Researcher: The nanobody covers a strand edge and neighbouring loops on an archaeal copper-binding protein.

The target sequence is: MKKAAILLALLFLASCAEELPPSPPAPGETTPVQTGQLTEVTIEGFAFNPPVVTIRAGESVRFKNLDRVTHTATGDSFDTGPLASGESKEITFDTPGTYDYICTPHPNMKGKIVVQ

The starting nanobody is: QVQLVESGGGSVQAGGSLRLSCAASGSISSIFRMAWFRQAPGKGREGVAVIGRGRIIYDAVKGRFTISQDNAKNTLYLQMNSLKPEDTAMYYCAAETSVLTVRPPNDLRNYKYWGQGTQVTVSS

Predicted starting complex, target first:
């Protein structure tokens, strides 16, 4: 009965062999590309289209006025200011939350940005 | 193109009151919102209160401090009541003129323009 050879199993405590550290960035690394997507809200027929959008934190919304009259997208946390016909403005939302907004001259025009 | 000048700081005993003022000049029609920040010795700068479009949107010292503005005088105020030794700090006025990125209102990165600060010292 030779049981003295069992102590060598401890030599295999190495983790999975593919656990490599991340490579350092290469010299001359390009500017980081924003991973967020651009969602468009059009302003047409005295309405925001779509009236509710859902985006992720770090993504942007472009407000584009397709009506002939001036509109705004105005909330407590952002304001496009006046958008003349055909004008647009992009707003980036870094923080999760719900952002209600209106058109200031036309307060019955309501929209909502949900940021997750 | 916006200049901010604070005044009204000083020394006061605990339980006292001070009113800080911030005079705004230059391209003031471009201001989206204004804020008070403070920095105690050895600490980071932190938001105290934010006002925009006539509405208070951040208030870290609820019940004791009140932010307000007088548009006729282009002046921001901070009324500080029931002062405590922990309120001792340099107080800064700040203004945001353009919103390209929506962040929490007390985020320092929102504010392009800053005053020089006014010292508030509260002794026990």
């Amino acid at each position: 009965m030779k049981k003295a050879a069992i102590l060598l199993a401890l030599l295999f405590l190495a983790s999975c062999a593919e656990e490599l550290p991340p490579s350092p960035p290469a010299p001359g690394e390009t500017t980081p590309v924003q991973t967020g997507q651009l969602t468009e809200v059009t302003i047409e027929g005295f309405a925001f289209n779509p009236p509710v959008v859902t985006i992720r934190a770090g993504e942007s919304v472009r407000f584009k006025n397709l009506d002939r009259v001036t509109h705004t997208a105005t909330g407590d946390s952002f304001d496009t200011g006046p958008l003349a016909s055909g004008e647009s403005k992009e707003i980036t939302f870094d923080t999760p939350g719900t952002y209600d907004y209106i058109c200031t001259p036309h307060p019955n025009m309501k929209g909502k940005i949900v940021v997750q | 193109q916006v200049q901010l000048v604070e005044s009204g700081g000083g020394s006061v005993q605990a339980g006292g009151s001070l009113r800080l003022s911030c005079a705004a000049s230059g391209s003031i029609s471009s201001i989206f919102r204004m804020a008070w920040f403070r920095q105690a010795p050895g600490k980071g700068r932190e938001g105290v209160a934010v006002i925009g479009r006539g509405r208070i949107i951040y208030d870290a010292v609820k019940g004791r401090f009140t932010i307000s503005q007088d548009n006729a005088k282009n002046t921001l105020y901070l009324q500080m009541n029931s002062l405590k030794p922990e309120d001792t700090a340099m107080y800064y006025c700040a203004a945001e003129t353009s919103v390209l990125t929506v962040r929490p209102p007390n985020d320092l990165r929102n504010y392009k323009y800053w005053g020089q600060g006014t010292q508030v010292t509260v002794s026990s």

What holds them together?

Modeller: These structures and outcomes are all computed, with nothing measured in a lab. Numbering is sequential along each chain, without an antibody scheme. The nanobody's CDR3 pairs backbones with target T92 and D94, its V102 nestles against target S77, F78, F93 and Y99, and its R103 forms a salt bridge with D94. From CDR1, F32 rests on target S77 and F78, while R55 in CDR2 pairs with target D76.

Researcher: With that nanobody as the baseline, what does the mutation L100→T in CDR3 do?

Modeller: It is expected to enhance affinity, and becomes the baseline. Either residue makes the backbone hydrogen bond to target T92, so the contacts don't explain the gain. Threonine's preference for extended strands may help.

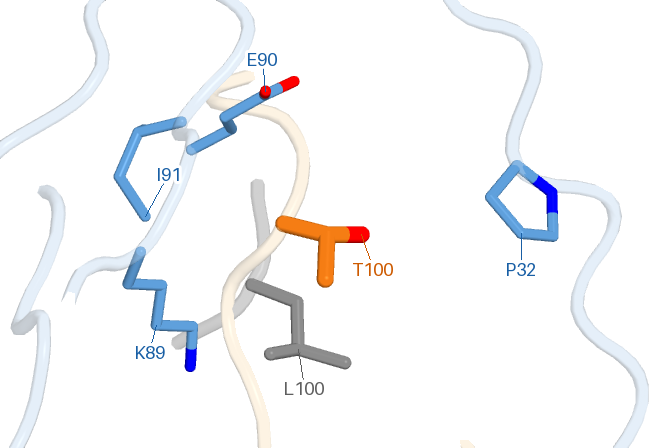
L100→T near target K89, E90 and I91, with the old side chain gray, the new one orange and target residues blue. Only one of the repeated predictions is pictured each time, with dashes for its possible hydrogen bonds; the discussion ignores those that don't recur across predictions.

Researcher: And R55→T + S98→E + P104→R?

Modeller: The modelled interface improves, and all three carry forward. Position 55 gives up its salt bridge to target D76, but as the pose shifts, the binder's R53 settles against that aspartate. E98 forms a salt bridge with target K89, which serine only grazed, and R104 hydrogen-bonds to the backbone of target T95. No single mutation can take the credit.

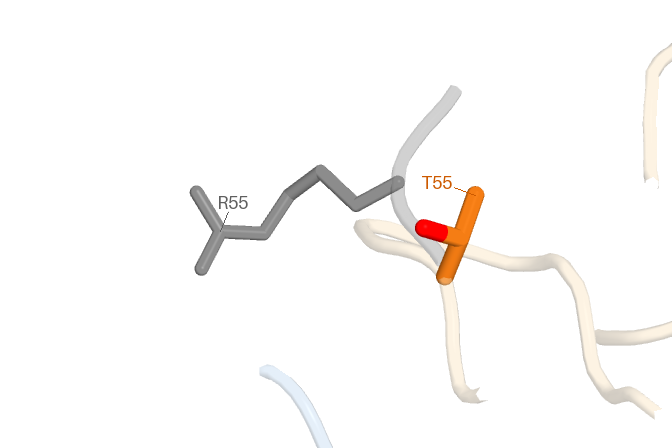
R55→T, with the old binder laid onto the new pose and no target residue close enough to draw.

Researcher: What about F32→L in CDR1?

Modeller: That design is predicted to bind far worse. Phenylalanine lies against target S77, F78 and D79, whereas leucine keeps no steady contact and the binder moves. This loop probably needs the ring's reach and flat face.

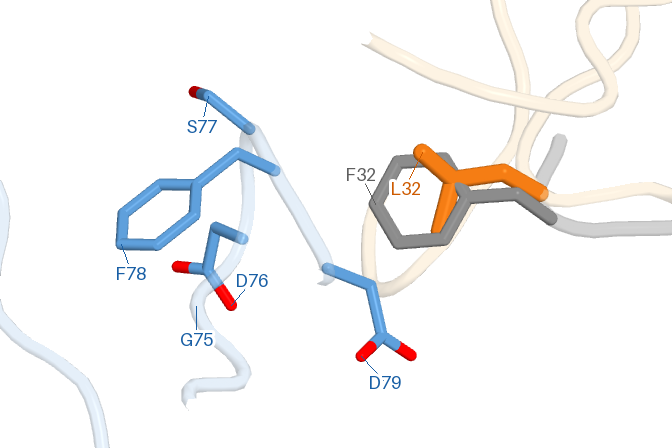
F32→L beside the target loop from G75 to D79.

Researcher: How does R53→I + E98→R fare?

Modeller: The predicted effect is strongly negative. Isoleucine still touches target D76 in an altered pose, but offers no complementary charge. R98 puts a positive charge beside target K89, replacing attraction with likely repulsion. Either could contribute.

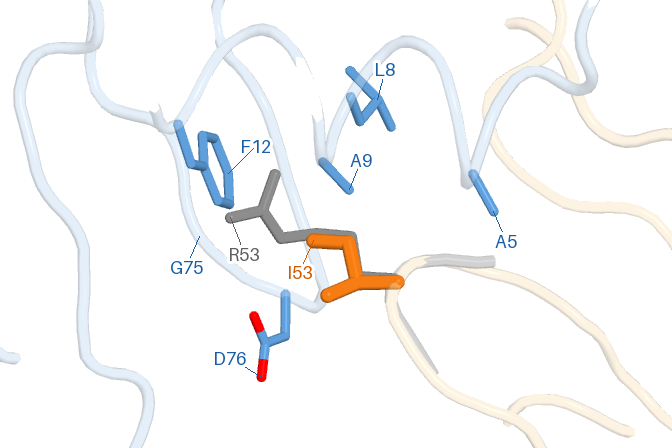
R53→I near target G75 and D76, with the old binder laid onto the new pose.

Researcher: And V102→W?

Modeller: The modelled interface deteriorates sharply, leaving no reliable pose. Valine fits against target F78, F93 and Y99 while its backbone bonds to T92 and D94. Tryptophan is probably too bulky to allow that close approach.

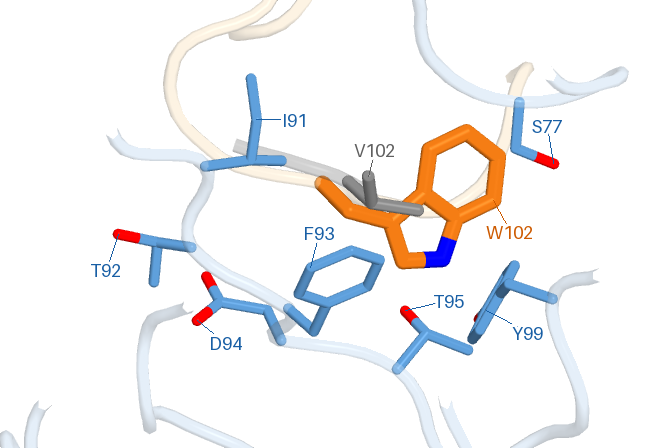
V102→W laid onto the earlier pose, near target I91, F93 and Y99.

Researcher: What happens with F32→N + R103→N?

Modeller: It is expected to reduce affinity greatly, and the binder cannot be placed with confidence. The pair removes both the ring on the target's S77 to D79 loop and the charge facing target D94, so their costs can't be separated.

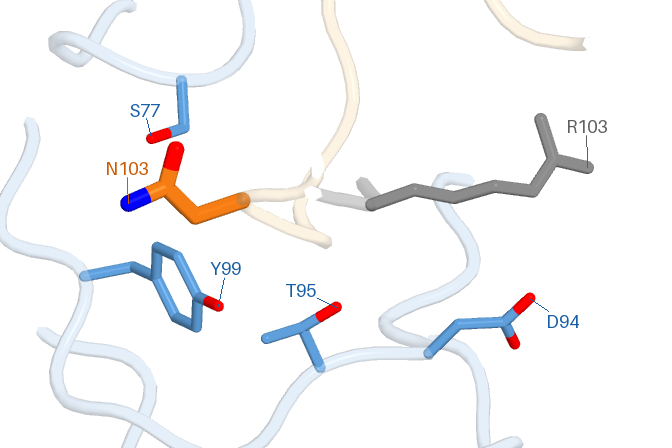
R103→N laid onto the earlier pose, near target D94 and T95.

Researcher: What does R53→L do in CDR2?

Modeller: It is predicted to be harmful. Leucine touches target D76 as arginine does, but the pose changes. An acidic neighbour plausibly prefers a positive, hydrogen-bonding side chain to a hydrocarbon.

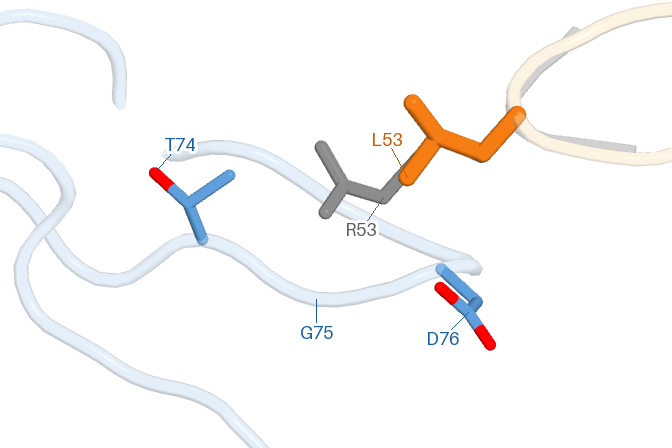
R53→L beside target T74, G75 and D76.

Researcher: And F32→Y + E98→D?

Modeller: This pair is predicted to bind much worse. In a shifted pose, tyrosine touches target F78 and hydrogen-bonds to its backbone, but no longer covers S77 and D79. Aspartate, shorter than glutamate, loses the salt bridge to target K89. Even conservative mutations can change which partners are within reach.

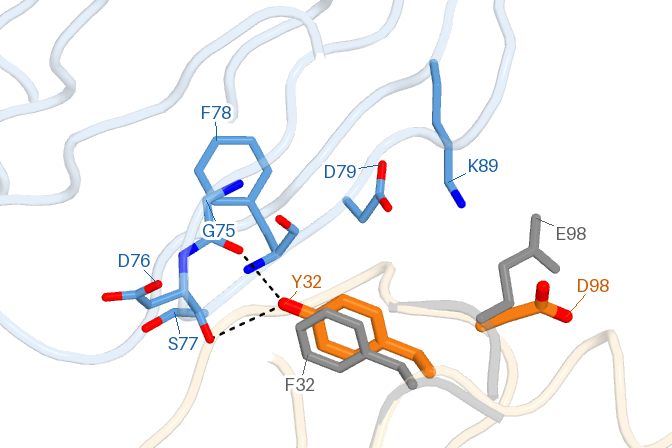
F32→Y + E98→D with target G75 to D79 and K89.

Researcher: What about F32→L + T101→R?

Modeller: The modelled interface deteriorates markedly. The binder moves, and L32 again has no stable contact. T101 lies against target T92 and D94; arginine keeps T92, reaches target P32 and forms a salt bridge with D94. That does not rescue the design, though with F32→L so costly alone, arginine's own effect is unclear.

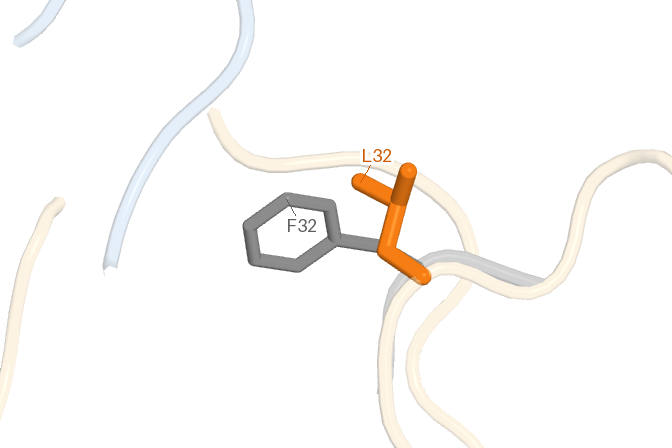
F32→L, with the old binder laid onto the new pose and no target residue within drawing range.

Researcher: How about I28→T + E98→L?

Modeller: The predicted effect is negative. Neither residue at CDR1 position 28 holds a contact. Leucine only brushes target K89, and the pose shifts. The lost salt bridge is the likelier cause, although it isn't isolated here.

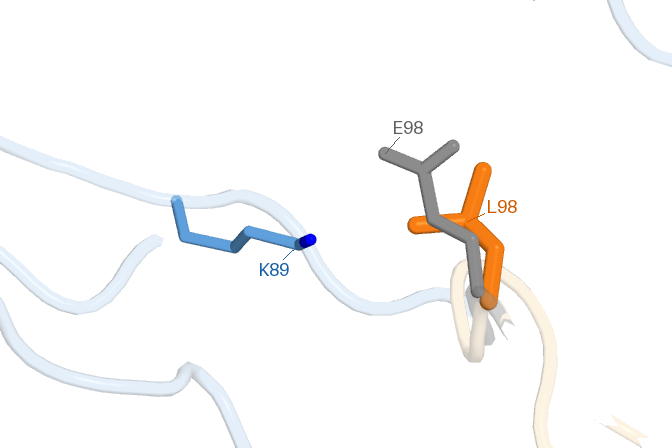
E98→L near target K89, with the old binder laid onto the new pose.

Researcher: And T100→Y?

Modeller: It is predicted to be harmless, ranking about level, and the baseline keeps threonine. The backbone bond to target T92 persists. Tyrosine leans on target K89 and the binder's V99 gains a backbone hydrogen bond to that lysine, but E98 loses its salt bridge. The gains and the loss may cancel.

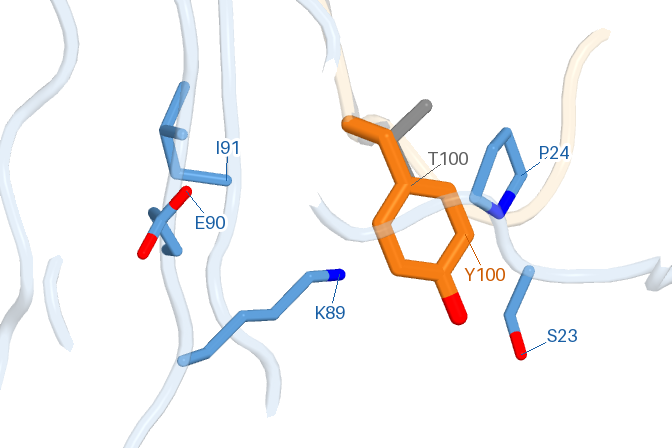
T100→Y near target K89, E90 and I91, with the old binder laid onto the new pose.

Researcher: What does R53→G do?

Modeller: That is expected to reduce affinity. Glycine hardly reaches target D76, and the binder repositions. Like leucine, it lacks arginine's charge and hydrogen-bond donors, which may be the shared problem.

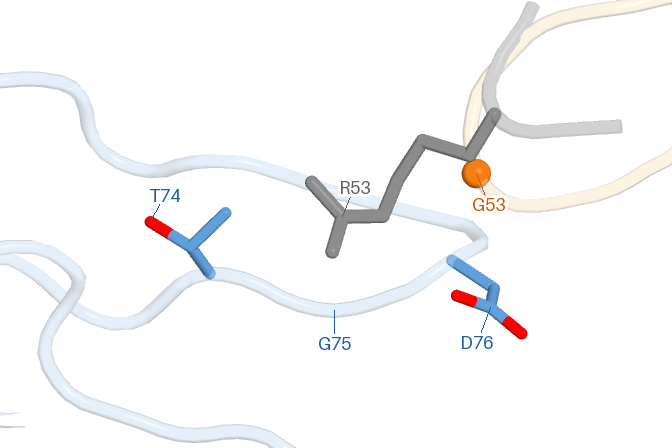
R53→G beside target T74, G75 and D76.

Researcher: And I57→R + R104→K?

Modeller: This design is predicted to bind better and becomes the baseline. I57 in CDR2 has no steady partner, whereas arginine lies against target D76 and forms a salt bridge. The pose adjusts, with the binder's R53 leaving D76 and bonding to the backbone of target G75. K104 preserves the bond to target T95. The new charge pair is a plausible cause, but the mutations come together.

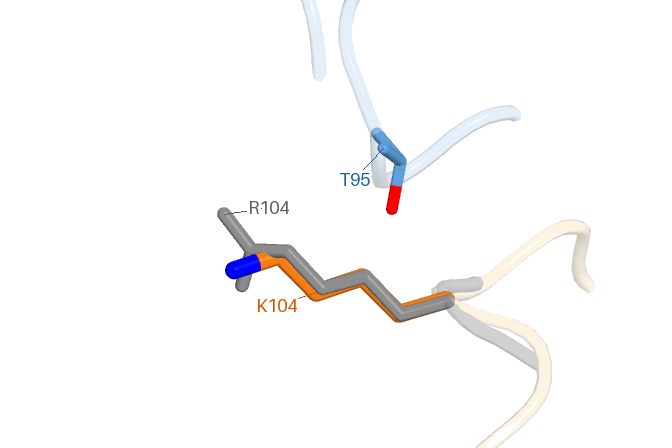
R104→K beside target T95.

Researcher: What about F32→H + V99→E + V102→W?

Modeller: The combination is predicted to be very harmful, with no dependable pose. All three original side chains touch target F78, and glutamate would bring a charge to that nonpolar contact. V102→W is severely disruptive alone, so this says little about the others.

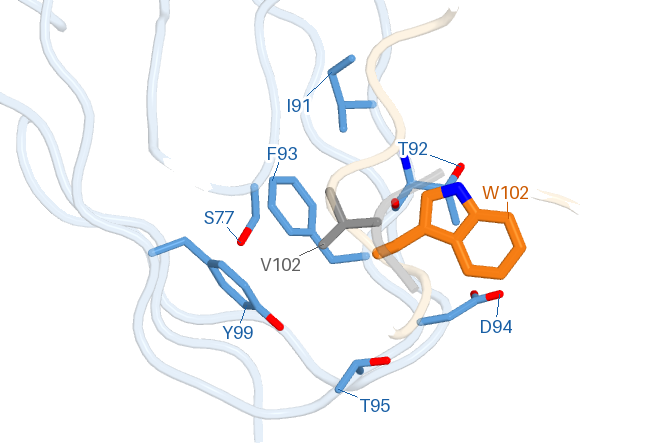
V102→W laid onto the earlier pose, near target S77, F93 and Y99.

Researcher: How does F32→V + T100→E fare?

Modeller: It is expected to reduce affinity substantially. Valine loses hold of the target's S77 to D79 loop, while E100 keeps the backbone bond to target T92. In the shifted pose, R53 pairs with target D79 and K104 rests on target T95, but E98 loses its salt bridge and V102 its backbone bond to T95. The missing ring is a likely contributor.

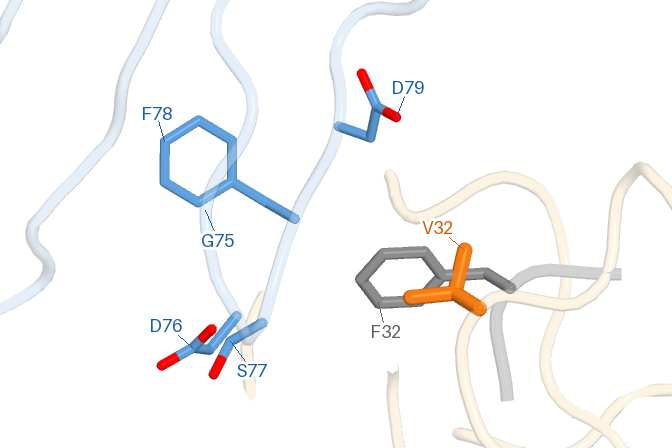
F32→V beside target G75 to D79.

Researcher: And R53→E + V102→L?

Modeller: The modelled interface deteriorates badly, and no trustworthy pose emerges. Glutamate replaces the arginine bonded to target G75, bringing negative charge to an acidic loop. Leucine may crowd valine's niche at target F78, F93 and Y99. Either could be responsible.

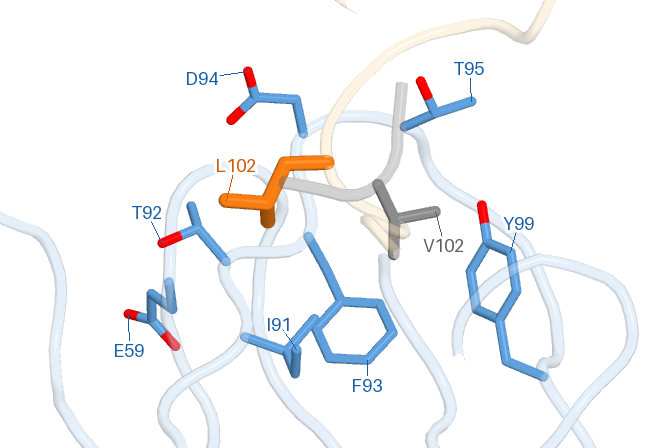
V102→L laid onto the earlier pose, near target I91, F93 and Y99.

Researcher: What happens with F32→R + V99→I + T101→I?

Modeller: The predicted effect is heavily negative. R32 forms a salt bridge with target D79 but leaves S77 and F78. I99 touches both of those, yet lacks valine's backbone bond to target K89, and E98 loses its bridge too. I101 keeps threonine's contacts with target T92 and D94. The new charge pair apparently cannot offset the losses.

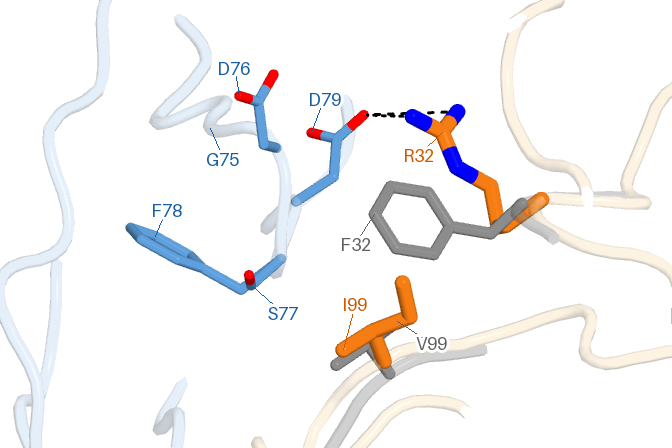
V99→I and F32→R beside target G75 to D79.

Researcher: And T101→L + V102→Y?

Modeller: That design is predicted to bind far worse, with no convincing placement. Both side chains grow where CDR3 hugs target T92 to T95. Tyrosine may overfill the niche, as tryptophan seems to, but leucine's share is unknown.

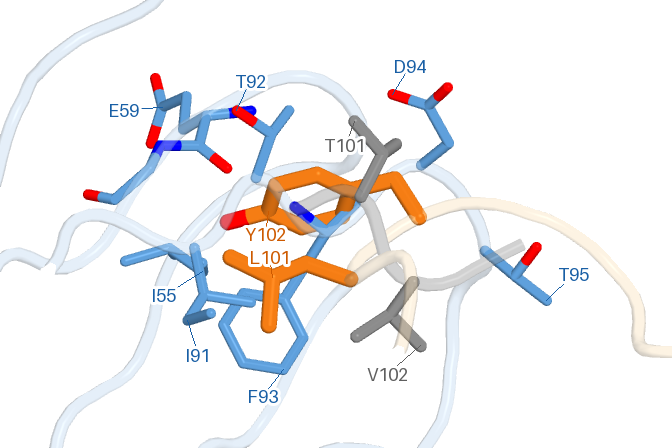
V102→Y and T101→L laid onto the earlier pose, near target I91 to T95.

Researcher: Which design comes out best overall?

Modeller: The one carrying R55→T + I57→R + S98→E + L100→T + P104→K. It is predicted to bind far better than the start, with a confidently modelled interface.

Its sequence is: QVQLVESGGGSVQAGGSLRLSCAASGSISSIFRMAWFRQAPGKGREGVAVIGRGTIRYDAVKGRFTISQDNAKNTLYLQMNSLKPEDTAMYYCAAETEVTTVRKPNDLRNYKYWGQGTQVTVSS

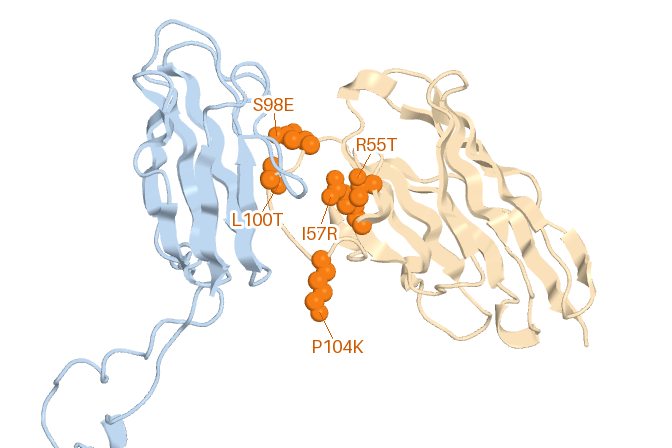
The whole final complex, with the target pale blue, the binder pale orange and side chains that differ from the start as orange spheres.

Researcher: So what does this target want from a binder?

Modeller: The predictions favor a CDR3 that pairs backbones with target T92, D94 and T95, with a compact valine at 102 against target F78, F93 and Y99. They also favor phenylalanine at 32 across target S77 to D79, with V99 alongside on F78. Position 100 works through its backbone and accepts threonine or tyrosine.

Around that core, they favor complementary polar residues: arginines at 53 and 57 for target G75 and D76, glutamate at 98 for target K89, arginine at 103 for target D94, and lysine or arginine at 104 by target T95. Of these, only 53 is changed alone, so the rest are less certain.

The predictions argue against enlarging V102, replacing F32, stripping the charge from R53, or counting on a new salt bridge to make up for lost packing.